Side-chain requirements of a minibinder against a Bacteroidota thioesterase domain-containing protein

The site on this thioesterase domain-containing protein from Bacteroidota posed a mixed chemical problem. Hydrophobic side chains from its helices and strands lay close to arginines, lysines and glutamates, so a binder had to cover nonpolar surface while giving the neighbouring charges either a partner or access to water. All binding outcomes reported here, and the structures behind them, were computed rather than measured.

Target sequence: MALTFENKMKVRDYECDSQGVVNNAIYLHYFEATRHELMEKCGLRLRDLTEANILPVVRNVNISYRNSLRGSEEFVCSIKIMRKGVRYLFHQQIVRVPDNTLCADAVIEVVCLINSKVAKPDIFDKAFADYINWE

Starting binder sequence: GFFGGILSPEEMKRVIDNQFPDLAEEEDNEEDLAELLDLAADFGMDPEAKLAAYEERRARRRQ

The two are predicted to dock like this:
Amino acid sequence: MALTFENKMKVRDYECDSQGVVNNAIYLHYFEATRHELMEKCGLRLRDLTEANILPVVRNVNISYRNSLRGSEEFVCSIKIMRKGVRYLFHQQIVRVPDNTLCADAVIEVVCLINSKVAKPDIFDKAFADYINWE
Amino acid sequence: GFFGGILSPEEMKRVIDNQFPDLAEEEDNEEDLAELLDLAADFGMDPEAKLAAYEERRARRRQ
Repeated sequence: MALTFENKMKVRDYECDSQGVVNNAIYLHYFEATRHELMEKCGLRLRDLTEANILPVVRNVNISYRNSLRGSEEFVCSIKIMRKGVRYLFHQQIVRVPDNTLCADAVIEVVCLINSKVAKPDIFDKAFADYINWE
Repeated sequence: GFFGGILSPEEMKRVIDNQFPDLAEEEDNEEDLAELLDLAADFGMDPEAKLAAYEERRARRRQ
């Protein structure tokens, strides 16, 4: 079983709409920030990826909104990675704490280009090895 | 962010299309071909037509 990466975050007041709940697009920002935190934890630097001409591209996002988040609430954003051929499927959840309510979950499909070609970059597979479930 | 970028669907189609000729010139590419055909289908390309064109190009190389 591969590890689950977890990133604790807090809702900022400006992320909420006039009804006091987090705007739907902000959830995508929480998911992306958590992917970036995983990259840093695994020792990947943006400069190294840029110099290797590696471009991850988000191809698809499937998100479900289950319970609202409100200002100042804290949550854990998680990542489980599944490799499916050339695709990196980031299974991500947002769970409010301390009550452990599932607020949102998503599958975010990333395809990598190396030198403008669809590829499976070894640097990602090696760095994320502990977190990847292979299909 | 770096993990949040998208590429236009038109550019992705060009990337995918341009890669089939490159695969046709490589050895031991069966898995790579299958994966590229699967991705092509997600972008609305016809994988059977792409496979047929790939097979024809590969056959011409051996003549």

The 63-residue starting binder met the target through its N-terminal loop and first two helices, and served as the initial lead. Each candidate was made from the current lead, meaning the best design up to that point. Mutations always refer to binder residues.

1. Leu7Phe + Glu35Lys changed a loop leucine resting on target Val57 and a helix 2 glutamate that lay against target Gly85 and Val86 and paired with Lys120. The modelled interface deteriorated, and no reliable pose was obtained. Repulsion from target Lys120 was a plausible cause, although the larger ring at position 7 could also have contributed.

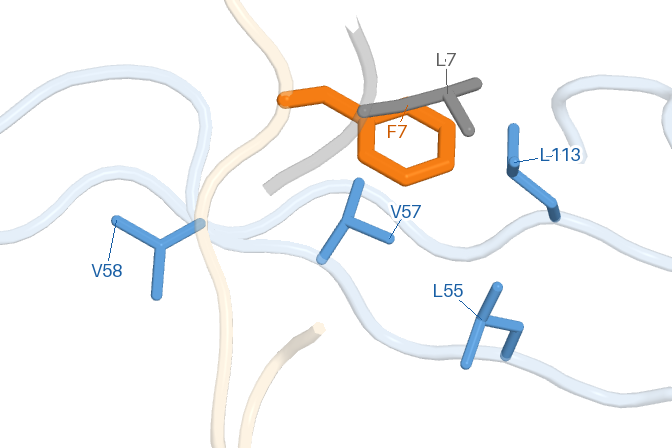
Leu7Phe near target Leu55, Val57, Val58 and Leu113, with the old side chain in gray, the new one in orange and target residues in blue. These views use one predicted model apiece and draw its polar contacts as dashes; only those that persist from model to model count as bonds in the text.

2. Phe2Leu + Leu36Ile + Asp42Glu + Phe43Glu altered the loop and helix 2. Binder Phe2 had touched target Leu46, Leu49 and Pro56, and binder Leu36 had touched target Val118. Binder Asp42 had formed salt bridges with target Arg59 and Arg87, while binder Phe43 lay against Arg59. The modelled interface deteriorated. The candidate could not be placed with confidence, leaving no contacts to identify the responsible mutation.

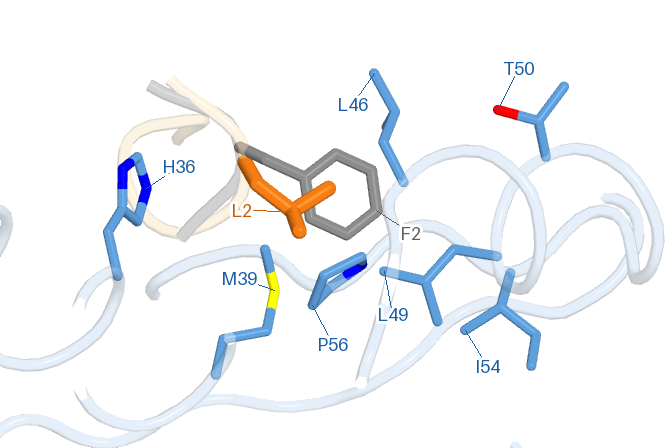
Phe2Leu among target His36, Met39, Leu46, Leu49 and Pro56.

3. Val15Tyr replaced a helix 1 valine that sat against target Leu113. With this mutation alone, the modelled interface deteriorated and the binding mode became uncertain. A phenol ring was probably too large or too polar for a place that accommodated a compact aliphatic group.

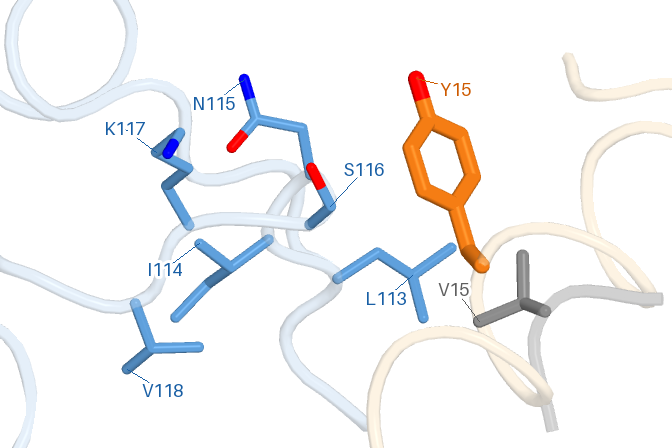
Val15Tyr beside the target segment from Leu113 to Val118.

4. Gly1Arg + Glu35Asp + Leu36Met + Asp38Glu changed the N-terminal glycine, whose backbone hydrogen-bonded to target Glu32, and three helix 2 residues. These had engaged target Lys120, Val118 and Arg87, respectively. The result was a deterioration of the modelled interface, with no dependable pose. The helix mutations preserved charge, so side-chain reach may have mattered, but the added arginine was an equally possible cause.

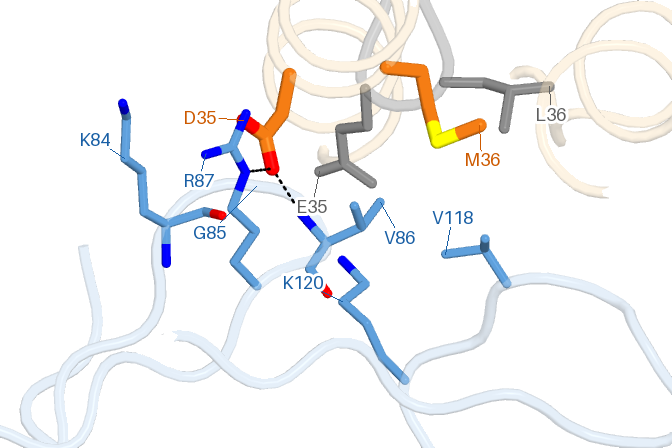
Glu35Asp + Leu36Met near target Gly85, Val86, Arg87, Val118 and Lys120.

5. Phe3Trp + Ile6Arg + Glu35Leu + Leu39Arg included the loop phenylalanine lodged among target Arg35, Met39, Pro56, Phe124 and Phe128. Binder Ile6 had touched target Val58, binder Glu35 had paired with target Lys120, and binder Leu39 had covered target Val111 and Val118. The modelled interface deteriorated, and the complex was too uncertain to interpret. One likely liability was arginine at position 39, since burying a charge against valines is costly.

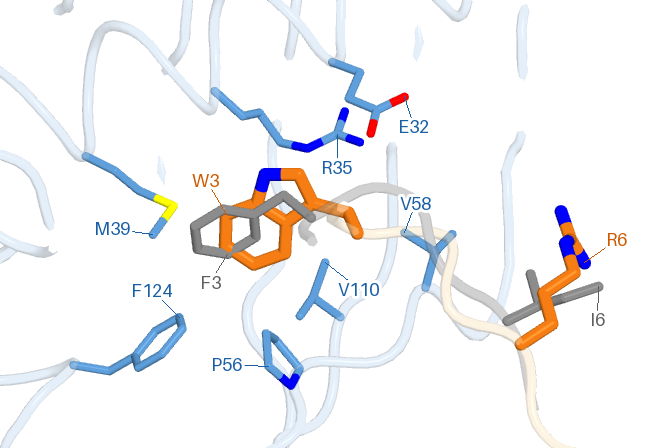
Phe3Trp + Ile6Arg with target Arg35, Met39, Pro56, Val58 and Phe124.

6. Asp32Gln + Asp38Asn + Asp42Gln turned three helix 2 acids into amides. Binder Asp32 had only grazed target Lys120, whereas the other two formed salt bridges with target Arg87, and Asp42 also with target Arg59. The modelled interface deteriorated. No trustworthy pose emerged, but loss of charge pairing with the arginines was a reasonable explanation, because amides can hydrogen-bond but cannot offset a positive charge.

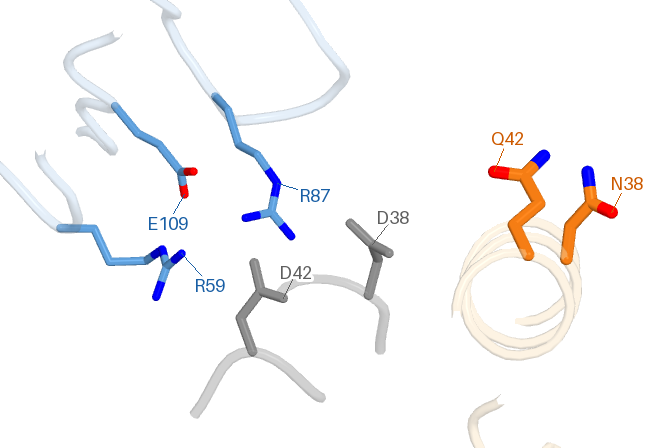
Asp38Asn + Asp42Gln, overlaid on the earlier design's pose, with target Arg59, Arg87 and Glu109.

7. Glu35Phe placed an aromatic ring where the glutamate had met target Gly85, Val86 and Lys120. The modelled interface deteriorated, and the binder had no well-defined placement. This isolated position 35 and suggested that a flexible acid suited the lysine-bearing target loop better than a bulky, uncharged ring.

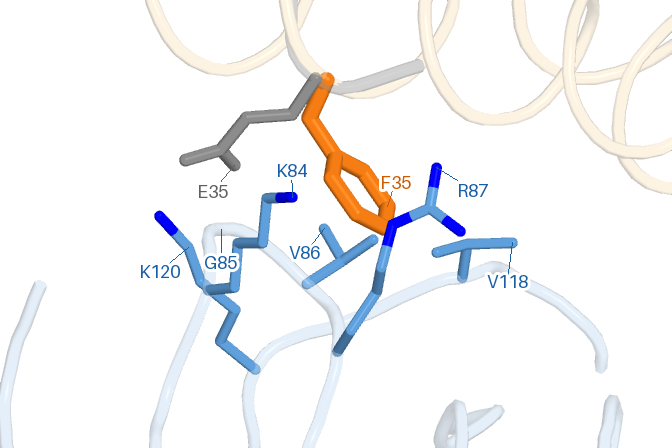
Glu35Phe, superimposed on the earlier design's pose, near target Gly85, Val86, Arg87 and Lys120.

8. Phe3Trp + Val15Leu + Asp32Asn + Glu35Lys changed the residue in the hydrophobic pocket around target Met39, the valine on target Leu113, and two acids near target Lys120. The modelled interface deteriorated, without a credible bound arrangement. Crowding of the pocket and charge reversal at position 35 were both possible reasons, though neither was tested alone.

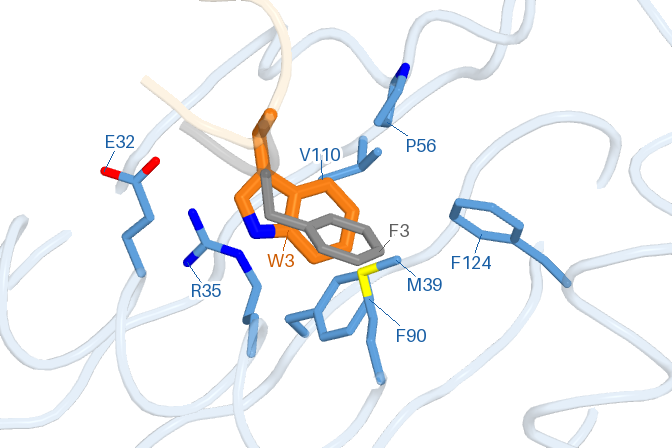
Phe3Trp among target Arg35, Met39, Pro56, Phe90, Val110 and Phe124.

9. Asp32Met replaced the helix 2 aspartate that had made only glancing contact with target Lys120. The modelled interface improved, and this candidate became the current lead. Binder Met32 settled against target Val86, so a flexible nonpolar chain apparently used surface that the short acid could not. Elsewhere, binder Phe2, Phe3 and Leu7 gained contact with target Met39, Val110 and Leu55, respectively. The improvement came even though binder Gly5 and Ile6 lost their interactions with target Val58 and binder Glu35 lost its salt bridge.

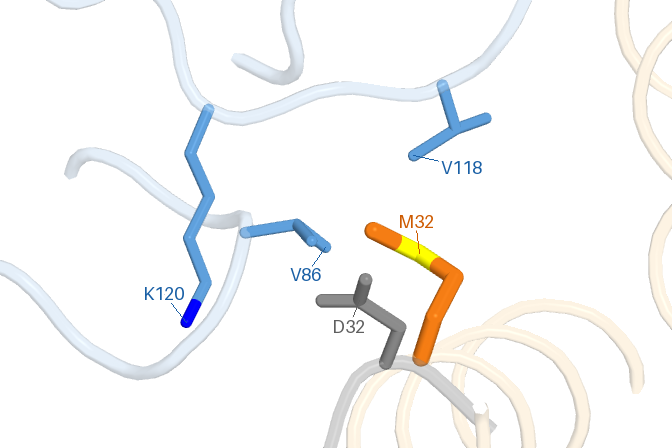
Asp32Met with target Val86, Val118 and Lys120.

10. Gly1Ser + Phe2Gly + Phe43Tyr altered the N-terminus and helix 2. In the current lead, binder Gly1 brushed target Glu32, binder Phe2 lay against target His36, Met39, Leu46, Leu49 and Pro56, and binder Phe43 rested on target Arg59. The modelled interface improved, and all three mutations were carried forward. Ser1 hydrogen-bonded to target Glu32, Tyr43 added a hydrogen bond to its packing against target Arg59, and binder Gly5 regained its backbone bond with target Val58. Gly2 made only marginal contact. The new hydroxyl groups, perhaps helped by a more flexible loop, seemed to outweigh the lost aromatic packing.

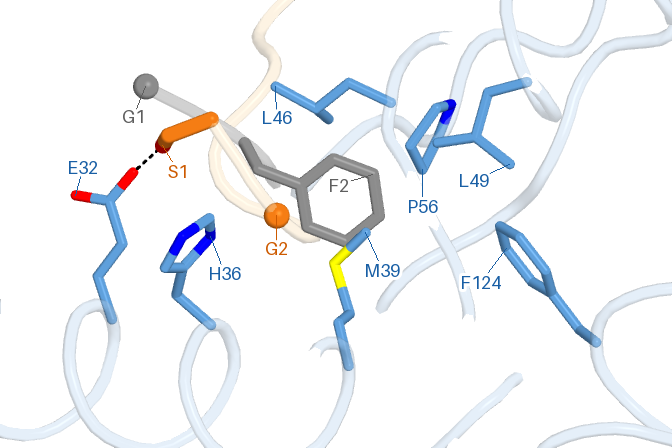
Gly1Ser + Phe2Gly near target Glu32, His36, Met39, Leu46, Leu49 and Pro56.

11. Gly5Arg + Pro9Ala + Val15Ile + Glu25Gln changed the glycine bonded to the backbone of target Val58, the valine on target Leu113, and two helix 1 residues without persistent target contact. An improvement in the modelled interface made this the current lead. Arg5 kept the backbone bond and lay against target Leu55, while Ile15 stayed on target Leu113. The backbone of binder Gly4 gained a hydrogen bond to target Glu32, and binder Met12 lost contact with target Leu113. Better packing or a change within helix 1 could have been responsible, but no mutation could be singled out.

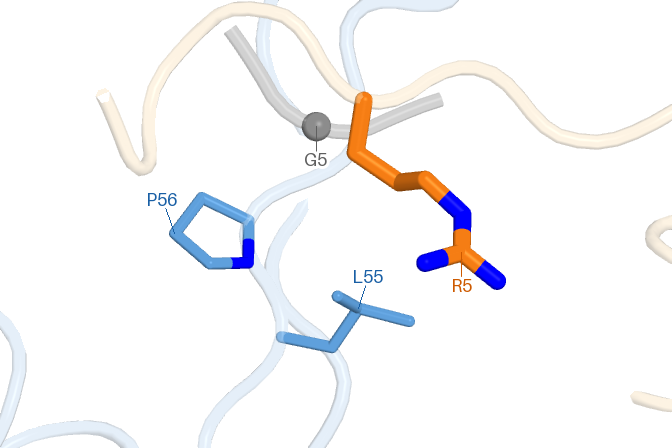
Gly5Arg beside target Leu55 and Pro56.

12. Ser1Gly + Arg5Gly + Pro21Ile + Tyr43Phe restored the starting residues opposite target Glu32, Leu55 and Arg59 and replaced a helix 1 proline that had no lasting contact. The modelled interface deteriorated, so the lead was retained. The hydrogen bonds to target Glu32 and Arg59 disappeared, as did packing from position 5, while Ile21 found no partner. The lost hydrogen bonds were a likely cause, and a recovered salt bridge from binder Glu35 to target Lys120 did not compensate.

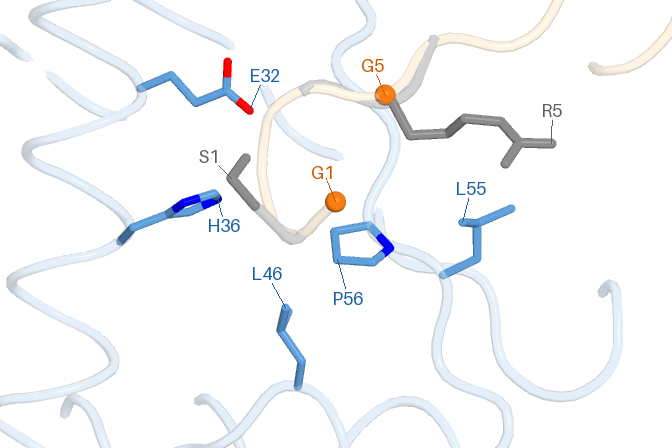
Ser1Gly + Arg5Gly with target Glu32, His36, Leu46, Leu55 and Pro56.

13. Glu26Asp + Glu31Tyr + Met32Tyr changed a loop residue with no stable contact, a glutamate paired with target Lys120, and the methionine on target Val86. The candidate was set aside because the modelled interface deteriorated. Tyr31 lay against target Lys120 without the salt bridge, while Tyr32 touched target Val86, Ala119 and Lys120 and hydrogen-bonded to the lysine's backbone. These added contacts may have been worth less than the lost charge pair, or adjacent rings may have fitted poorly.

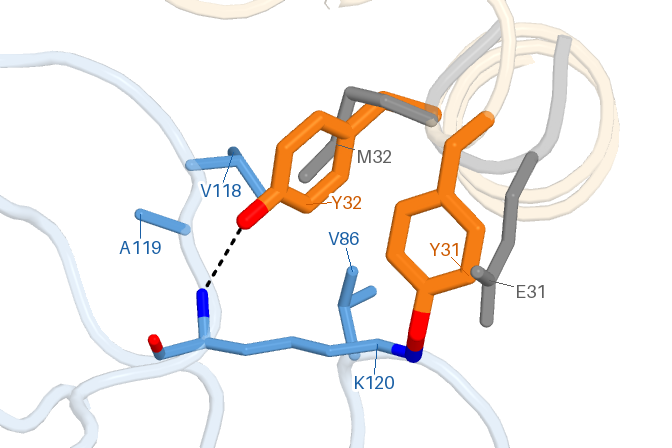
Glu31Tyr + Met32Tyr near target Val86, Val118, Ala119 and Lys120.

14. Arg5Ala + Pro47Val shortened the side chain on target Leu55 and replaced a helix 3 proline lacking regular target contact. The modelled interface was essentially unchanged in quality, and neither mutation was kept. Ala5 lost the packing but preserved the backbone bond to target Val58. Binder Ser1 and Phe3 also shed some packing, while the backbone of binder Gly2 bonded to target Arg35. The arginine side chain thus appeared dispensable, unless the other changes masked its loss.

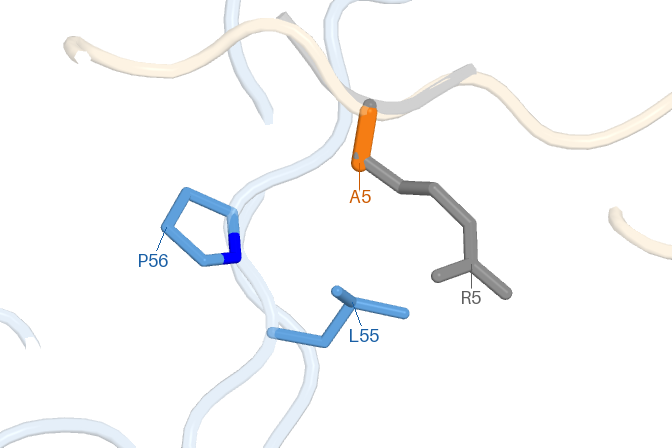
Arg5Ala next to target Leu55 and Pro56.

15. Ser1Gly + Tyr43Phe removed the hydroxyl groups that bonded to target Glu32 and Arg59. The modelled interface deteriorated, and the current lead stood. Phe43 still lay against target Arg59, but both hydroxyl bonds were gone, along with the bond from binder Gly4 to target Glu32 and some packing by binder Phe3. New backbone bonds to target His36 and Arg35 did not make up the difference. At least one of Ser1 and Tyr43 therefore mattered, probably through hydrogen bonding.

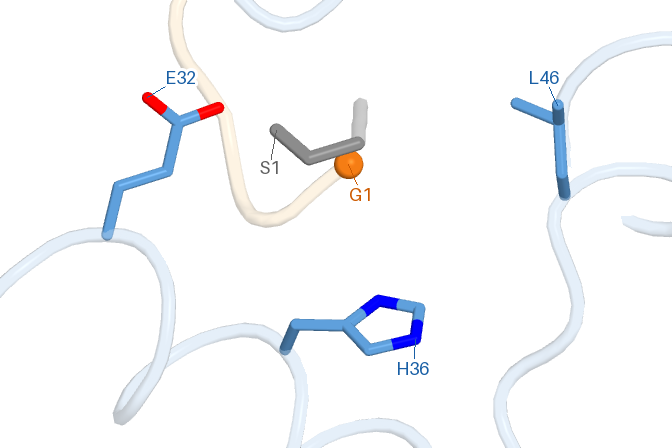
Ser1Gly with target Glu32, His36 and Leu46.

16. Ile6Thr + Leu33Val changed a loop residue that only skimmed target Val57 and Val58 and a helix 2 residue with no sustained contact. The modelled interface improved, and both mutations entered the current lead. Neither new side chain gained a contact, but binder Glu35 recovered its salt bridge with target Lys120, and the backbone of binder Asp38 bonded to target Arg87. The effect may have been indirect, through the seating of helix 2, since contacts at the mutated positions did not explain it.

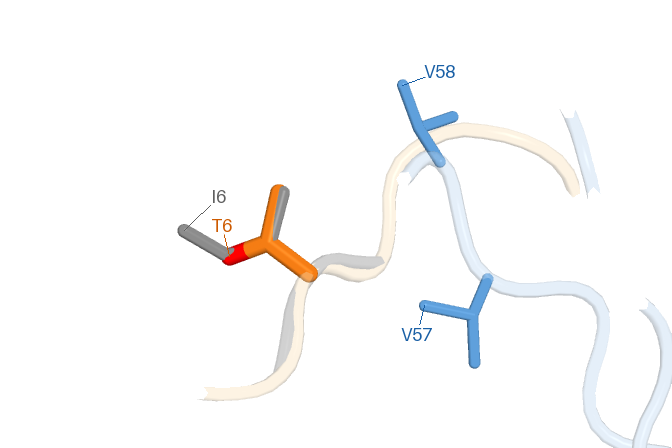
Ile6Thr alongside target Val57 and Val58.

17. Ser1Gly + Arg5Phe + Thr6Glu + Tyr43Phe replaced the hydrogen-bond partners of target Glu32 and Arg59, the arginine on target Leu55, and the threonine near target Val57 and Val58. The modelled interface deteriorated sharply. Phe5 lay against target Leu55 and Pro56 and added a backbone bond to the latter, but Glu6 had no stable contact and the hydrogen bonds to target Glu32 and Arg59 were lost. Because the decline exceeded that of candidate 15, Phe5, Glu6 or both probably imposed a further cost, which the contacts did not account for.

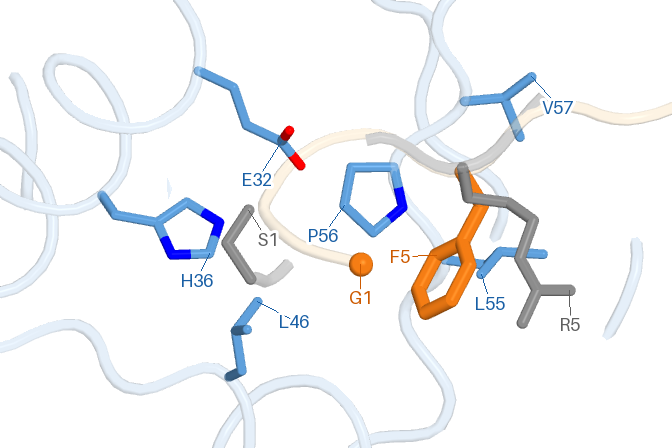
Ser1Gly + Arg5Phe near target Glu32, His36, Leu55, Pro56 and Val57.

Candidate 16 was the best design overall, with a confidently modelled interface that was greatly improved over the start. It carried Gly1Ser + Phe2Gly + Gly5Arg + Ile6Thr + Pro9Ala + Val15Ile + Glu25Gln + Asp32Met + Leu33Val + Phe43Tyr.

Final binder sequence: SGFGRTLSAEEMKRIIDNQFPDLAQEEDNEEMVAELLDLAADYGMDPEAKLAAYEERRARRRQ

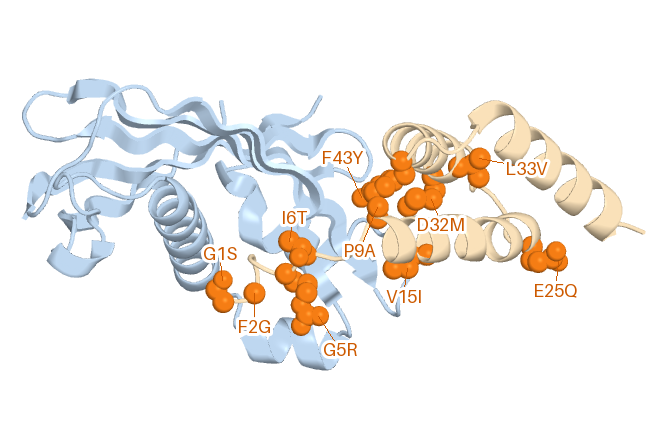
The whole final complex, with the target in pale blue, the binder in pale orange and side chains that differ from the start as orange spheres.

In the binder's N-terminal loop, the predictions favored a small hydrogen-bonding residue at position 1, facing target Glu32, and retained Phe3 in the pocket lined by target Met39, Pro56, Phe90, Val110, Phe124 and Phe128. Position 2 did not need a ring, and position 5 bonded to target Val58 through its backbone, with either arginine or alanine tolerated. Aliphatic residues at binder positions 7, 15, 36 and 39 covered target Val57, Leu113, Val118 and Val111. Binder Gln19 and Asp22 engaged target Val118 and Lys117 but were never varied.

Along helix 2, the predictions favored methionine at position 32 against target Val86, the only improvement traced to a single mutation. They also favored glutamates at 31 and 35 near target Lys120, aspartates at 38 and 42 near target Arg87 and Arg59, and tyrosine at 43 against Arg59, although most of these preferences rested on combined mutations. They argued against the aromatic replacements tried at 15 and 35, against combinations that removed the salt-bridging acids, and against giving up the hydroxyl groups at 1 and 43 together.